# Side-chain requirements of a minibinder against a Burkholderia DUF1484 protein

The surface that the binder covers on this Burkholderia DUF1484 family protein is almost entirely helical, with alanines and larger hydrophobic residues lying among charged and polar ones. The 91-residue minibinder meets it mainly through its second and third helices. Every structure and binding outcome described here comes from computation, with no experimental measurement behind it.

Target sequence: MNILIGAIREAHSETLRAIDRAGTILQSDPEFGVLLGRLQECHTALQEVENQAVRIKSRCDQDTEH

Starting binder: MSIDDEESEIILKIYKKAYDEMKELKKSVKSPKKSELVEDIINIFEKLLKAFEIVLSMDDEDYEEDNEFMLKKLNPALNAIIEAFIIIISR

The two are predicted to dock like this:
Amino acid sequence: MNILIGAIREAHSETLRAIDRAGTILQSDPEFGVLLGRLQECHTALQEVENQAVRIKSRCDQDTEH
Amino acid sequence: MSIDDEESEIILKIYKKAYDEMKELKKSVKSPKKSELVEDIINIFEKLLKAFEIVLSMDDEDYEEDNEFMLKKLNPALNAIIEAFIIIISR
Repeated sequence: MNILIGAIREAHSETLRAIDRAGTILQSDPEFGVLLGRLQECHTALQEVENQAVRIKSRCDQDTEH
Repeated sequence: MSIDDEESEIILKIYKKAYDEMKELKKSVKSPKKSELVEDIINIFEKLLKAFEIVLSMDDEDYEEDNEFMLKKLNPALNAIIEAFIIIISR
């Protein structure tokens, strides 16, 4: 679980960096909005997956609790 | 998403091939700023792929519904990053 949460958080951080970088390169480009939309879709999905992974970890911790 | 382990392995293999192709196409990128963005996109894809592979390896019946939810979110995320890559590489 920690490895999964780590990978999700790293991907999330890289997505936010890519959003910033895209703005500096493509801000005046007509396709900037489309690219930003794809990155935001990825960001939203990652947030949902992270929430689910944390929920699974909480269940696992309860199952090992005496 | 399919519960079939064989189908999941095919999908994973397709994504791994896409990852390798992204890295190859990055070599043709000449602009330093564009190269940085392409590298960010490839890194996102790598971490998404790692997460996808971990969830596929979680064979615990108690978490089957949770794993299905995560796969249903990771698939569109992987596809969105491929589309983002295509947009940036074609500019």

All swaps are in the binder. Each mutant is made from, and compared with, the baseline, meaning the best design so far.

## 1. L37I + A77E

L37 in helix 2 rests against target A18, R21, A22 and I25, while A77 in helix 3 meets target C42. The mutant is predicted to bind far more weakly. The complex cannot be modelled reliably, so its contacts are unknown. Burying a charge at 77 could be costly, as could altered branching at 37.

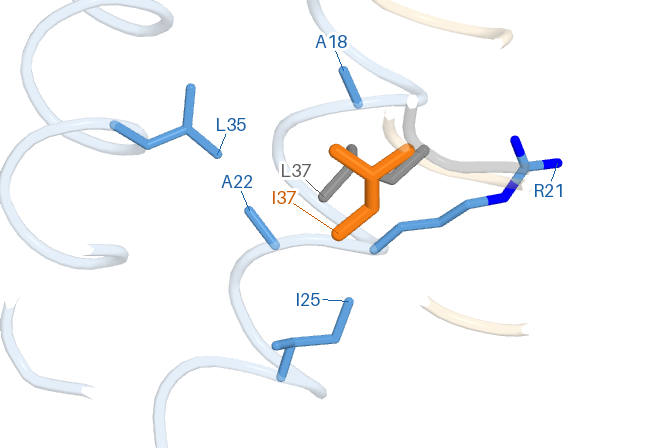
L37I beside target A18, R21, A22 and I25, with the old side chain gray, the new one orange and target residues blue. Here and below, any dashes link polar atoms that lie close in one sampled model; a bond that most other predictions lack is treated as absent in the text.

## 2. I10K + A80S

I10 in helix 1 has no lasting target contact, and A80 in helix 3 touches target R38. Tighter binding is predicted, and this mutant becomes the baseline. S80 keeps R38 and adds a hydrogen bond to target E41, while K10 stays off the interface. The new bond is a plausible cause, though the swaps are not separated.

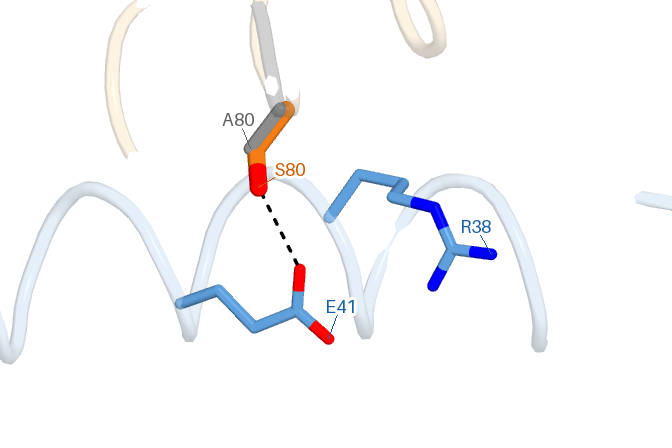
A80S with target R38 and E41.

## 3. D66E + I88V

In helix 3, D66 touches target I56, hydrogen-bonds to Q52 and forms a salt bridge with R59; I88 meets target L35. This mutant is predicted to bind more tightly, and both swaps are kept. E66 retains its partners without the hydrogen bond, and V88 still reaches L35. Binder D40 gains contact with target R17, but no contact change clearly explains the improvement.

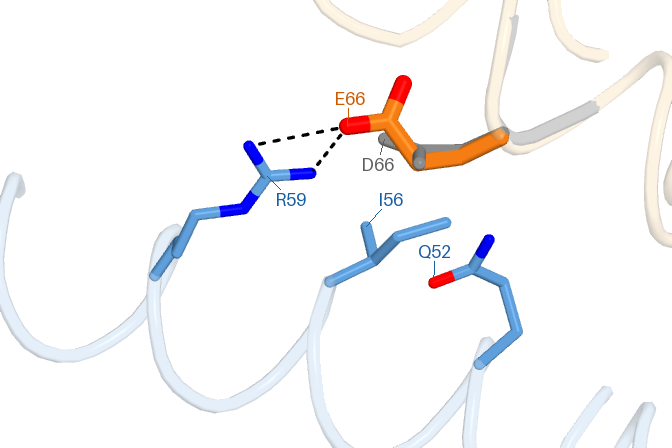
D66E with target Q52, I56 and R59.

## 4. K33E + V55I

At opposite ends of helix 2, K33 touches target I25 and V55 touches target L4. Predicted binding is essentially unchanged, so the baseline stands. Both replacements keep their partners, suggesting that the contact at 33 depends little on charge and that 55 has room for another carbon.

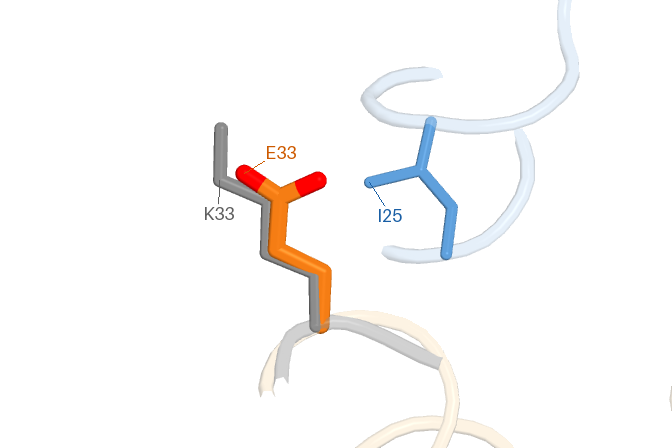
K33E with target I25.

## 5. I54V + Y63S

I54 in helix 2 covers target I3 and L4, and loop residue Y63 lies against target I56, R59 and C60. The mutant is predicted to bind about as tightly and is not kept. V54 loses I3 and S63 only grazes the target, while binder E66 gains a hydrogen bond to target Q52. The lost packing may be dispensable or compensated.

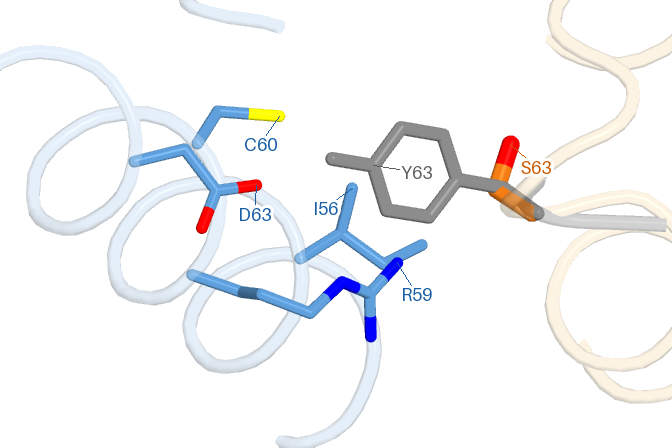
Y63S with target I56, R59, C60 and D63.

## 6. E66T + I87V

E66 touches target Q52 and I56 and pairs with R59; I87 in helix 3 contacts target V34 and L35. Much weaker binding is predicted. T66 retains only I56, and V87 scarcely reaches its partners. Shorter side chains probably loosen both ends of helix 3.

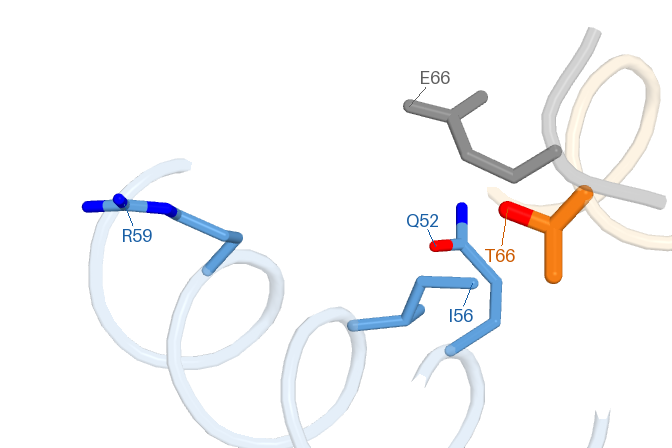
E66T with target Q52, I56 and R59.

## 7. I44H + A51L

In helix 2, I44 lies against target E14 and T15, while A51 brushes target L4, A7 and I8. The pair is predicted to bind far more weakly. Although H44 hydrogen-bonds to T15 and L51 meets A7 and I8, binder L37 and D40 lose target A18, and binder K47 loses its packing against target E10. The added bulk may shift the helix.

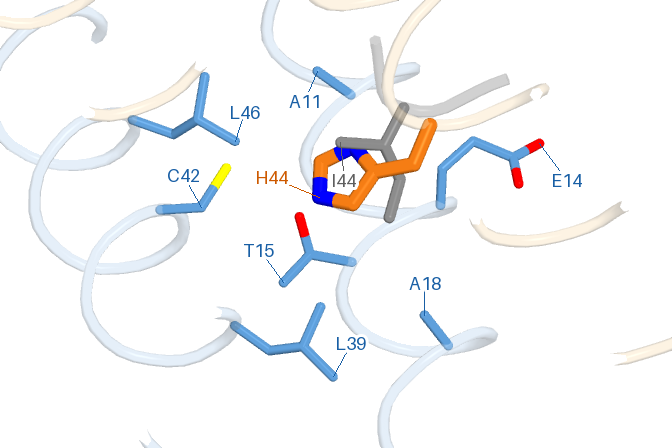
I44H among target A11, E14, T15 and A18.

## 8. M70L + V88L

M70 in helix 3 reaches target L4, V49, Q52 and A53, and V88 touches target L35. Predicted binding weakens sharply. L70 keeps only V49 and Q52, while L88 leaves L35 and skims target L26. Both swaps preserve hydrophobicity, so shape is the likelier problem.

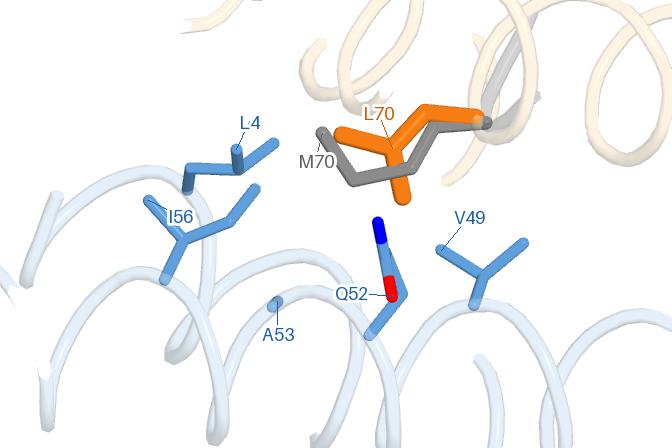
M70L among target L4, V49, Q52 and A53.

## 9. E66G + I87V

E66 engages target Q52, I56 and R59, and I87 covers target V34 and L35. This mutant is predicted to bind much more weakly. Both positions retain only faint contact, and the salt bridge to R59 disappears. Glycine may also destabilize the helix, but I87V, shared with mutant 6, could contribute to both losses.

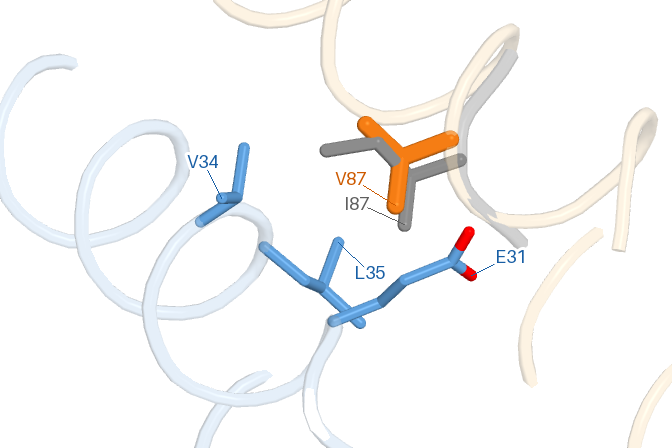
I87V with target E31, V34 and L35.

## 10. D40S + I44T

D40 in helix 2 touches target R17 and A18 and pairs with R21, but sits near the negative target E14. I44 contacts target E14 and T15. The mutant is predicted to bind more tightly and becomes the baseline.

S40 hydrogen-bonds to R21, and T44 to the backbone of T15. Relief of charge repulsion and a better fit of small polar groups may both help. Elsewhere, binder E36 trades its salt bridge with target R21 for a backbone hydrogen bond, and binder L48 and A84 gain target A11 and L39, respectively.

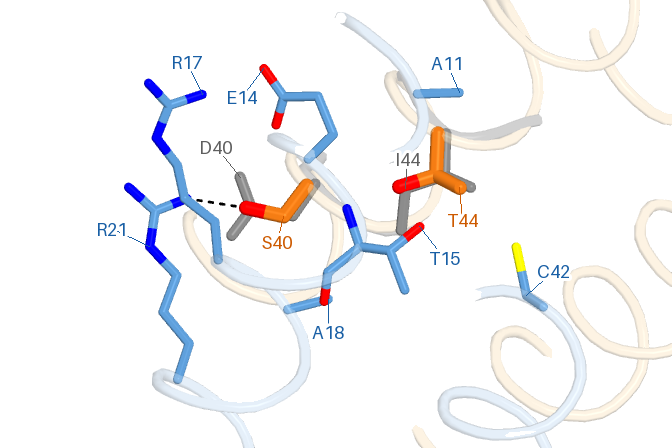
D40S + I44T with target E14, T15, R17, A18 and R21.

## 11. V55G + E66Q

V55 touches target L4; E66 meets target Q52 and I56, without a salt bridge in this baseline. The prediction is for far weaker binding. G55 loses L4, Q66 keeps only I56, and binder M70 loses target Q52 and A53. Removing a hydrophobic side chain and a charge together may loosen this end of the interface.

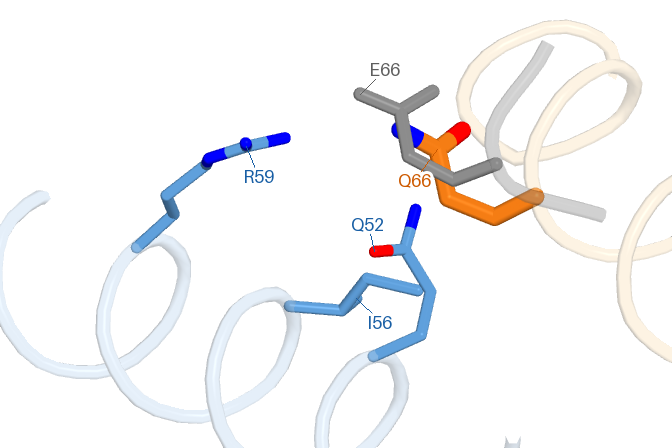
E66Q with target Q52, I56 and R59.

## 12. K34R + L48N

In helix 2, K34 grazes target I25, and L48 sits among target A11, C42 and L46. The mutant is predicted to bind much more weakly. R34 makes no lasting contact, while N48 loses C42 and hydrogen-bonds to target T15. That bond probably cannot repay the cost of placing an amide in a nonpolar site.

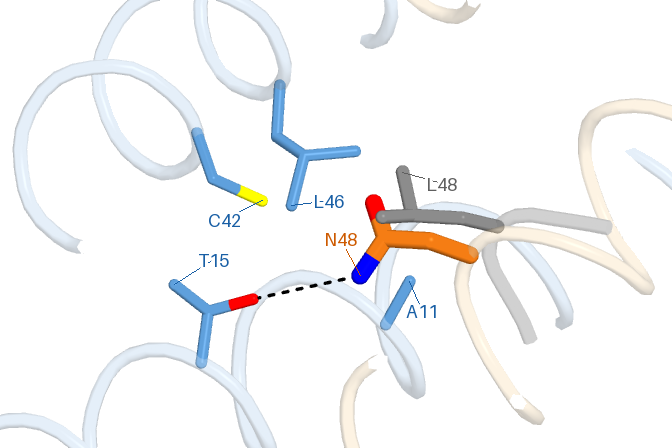
L48N among target A11, T15, C42 and L46.

## 13. E66K + K73R

E66 contacts target Q52 and I56; K73 in helix 3 touches target V49 and forms a salt bridge with target E48. Binding is predicted to be weaker. Both replacements keep these partners, but K66 brings a positive charge close to target R59, making repulsion the likelier cause.

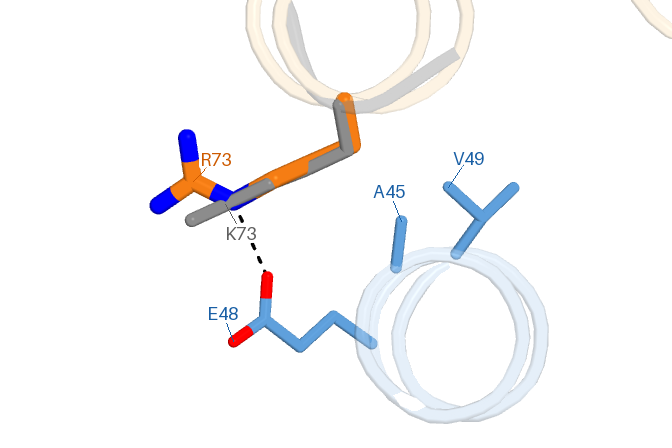
K73R with target A45, E48 and V49.

## 14. S40D + I54V

S40 touches target R17 and A18 and hydrogen-bonds to R21, while I54 covers target I3 and L4. This combination is predicted to bind more weakly. D40 regains its salt bridge to R21 but again approaches target E14, and V54 loses I3. Since I54V is tolerated in mutant 5, suspicion falls on the restored negative charge.

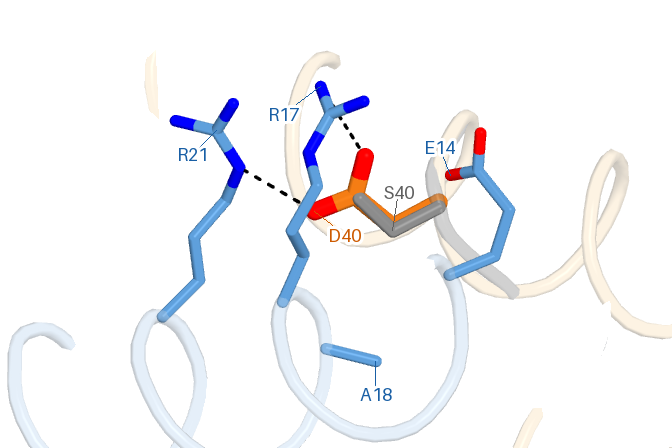
S40D with target E14, R17, A18 and R21.

## 15. E66K + R91A

E66 lies against target Q52 and I56, and the terminal R91 forms a salt bridge with target D29. Far weaker binding is predicted. K66 again sits near target R59, and A91 cannot make the bridge. The larger loss than in mutant 13 suggests that the terminal charge pair matters.

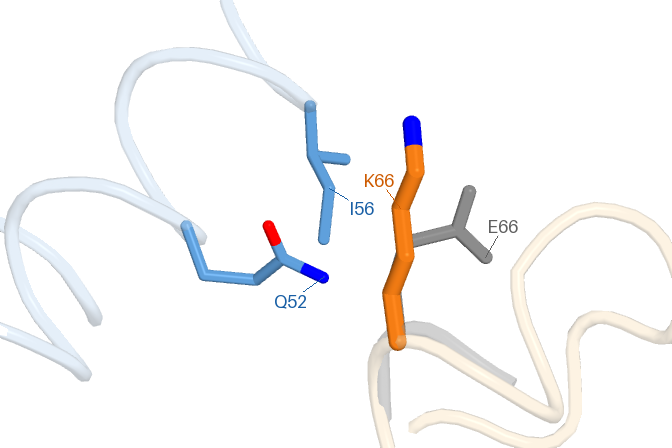
E66K with target Q52 and I56.

## 16. M58I + M70Y

Loop residue M58 touches target M1, and M70 meets target L4, V49, Q52 and A53. The mutant is predicted to bind more weakly. Y70 keeps those partners, but I58 loses M1, and binder Y63 loses target I56, R59 and C60. Either the larger ring or the loop swap could displace Y63.

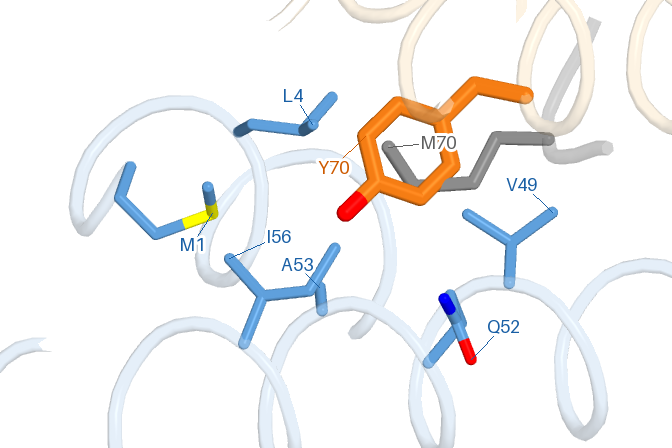
M70Y among target L4, V49, Q52 and A53.

## 17. N67Q + R91M

N67 in helix 3 lightly brushes target I56, while R91 pairs with target D29. Predicted binding is much weaker. Q67 has no stable contact, and M91 touches target E31 but forms no salt bridge. Together with mutant 15, this points to the arginine's charge, although neither mutant isolates it.

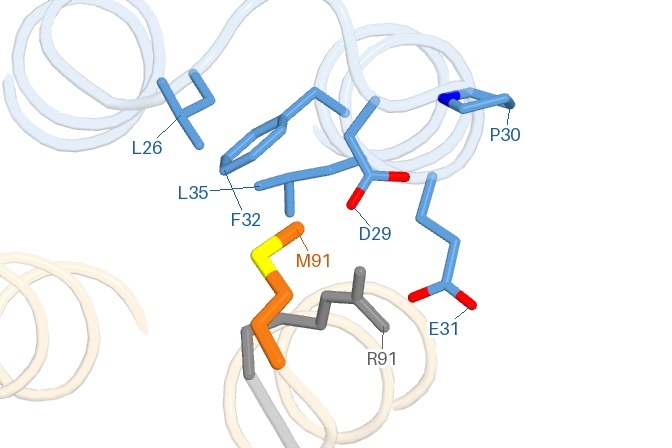
R91M with target L26, D29 and E31.

## 18. K34L + S80H

K34 skims target I25; S80 touches target R38 and hydrogen-bonds to target E41. The mutant is predicted to bind about as tightly as the baseline, which is retained. L34 remains marginal. H80 hydrogen-bonds to R38 and touches E41, while binder E83 loses its salt bridge to R38, so gains and losses may cancel.

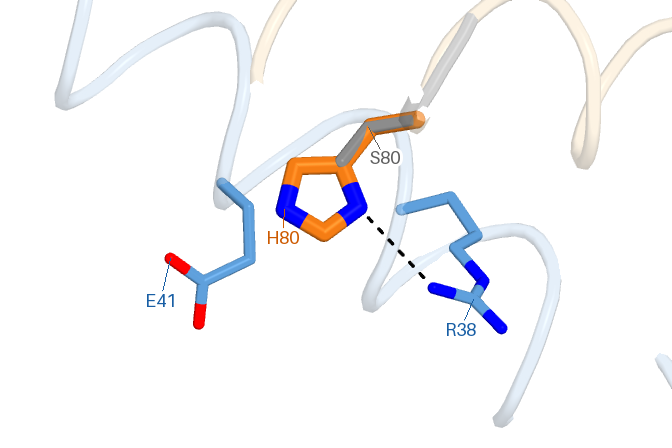
S80H with target R38 and E41.

## 19. K73R + E83D

K73 pairs with target E48 and touches V49, while E83 in helix 3 pairs with target R38. Little change in binding is predicted, and neither swap is kept. R73 packs less closely, but both salt bridges survive, suggesting that charge matters more than length at these positions.

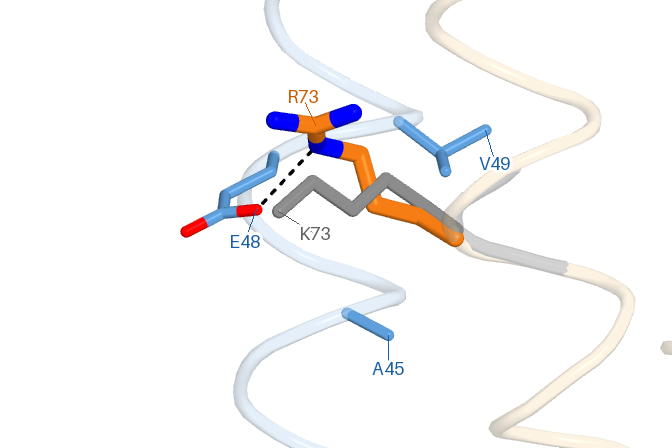
K73R beside target A45, E48 and V49.

## The final design and what the target favors

The best design is mutant 10, which carries I10K + D40S + I44T + D66E + A80S + I88V. It is predicted to bind far more tightly than the starting binder, and its interface is modelled with confidence.

Final binder: MSIDDEESEKILKIYKKAYDEMKELKKSVKSPKKSELVESIINTFEKLLKAFEIVLSMDDEDYEEENEFMLKKLNPALNSIIEAFIIVISR

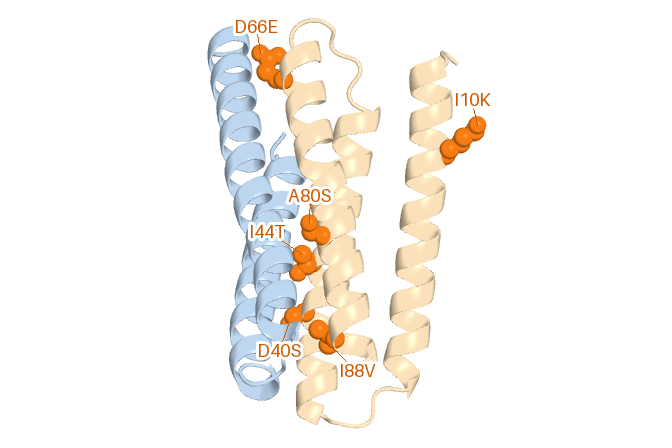
The final complex, with the target pale blue, the binder pale orange and side chains that differ from the start as orange spheres.

Because every mutant combines swaps, preferences at single positions are inferences. The predictions favor a closely fitted hydrophobic interface: binder L37 against target A22 and I25, L48 among target A11, C42 and L46, and M70 between target L4 and V49. They also favor valine or isoleucine at binder 55 against target L4, a small A77 beside target C42, and I87 and V88 over target L35.

Facing target E14 to R21, small neutral hydrogen-bonding residues are favored at binder 40 and 44, while serine or histidine serves at 80 near target R38 and E41. Elsewhere, the preferred charges complement the target: glutamate at binder 66 near target R59, a base at 73 for target E48, an acid at 83 for target R38, and arginine at 91 for target D29. Binder 33, 54 and 63 appear more tolerant.

The predictions disfavor like charges near target E14 or R59, polar or charged groups at binder 48 and 77, added bulk at 44 and 51 together, and glycine at 55 or 66. Even conservative hydrophobic swaps at 37, 70, 87 and 88 can accompany large predicted losses, so side-chain shape appears to matter alongside hydrophobicity.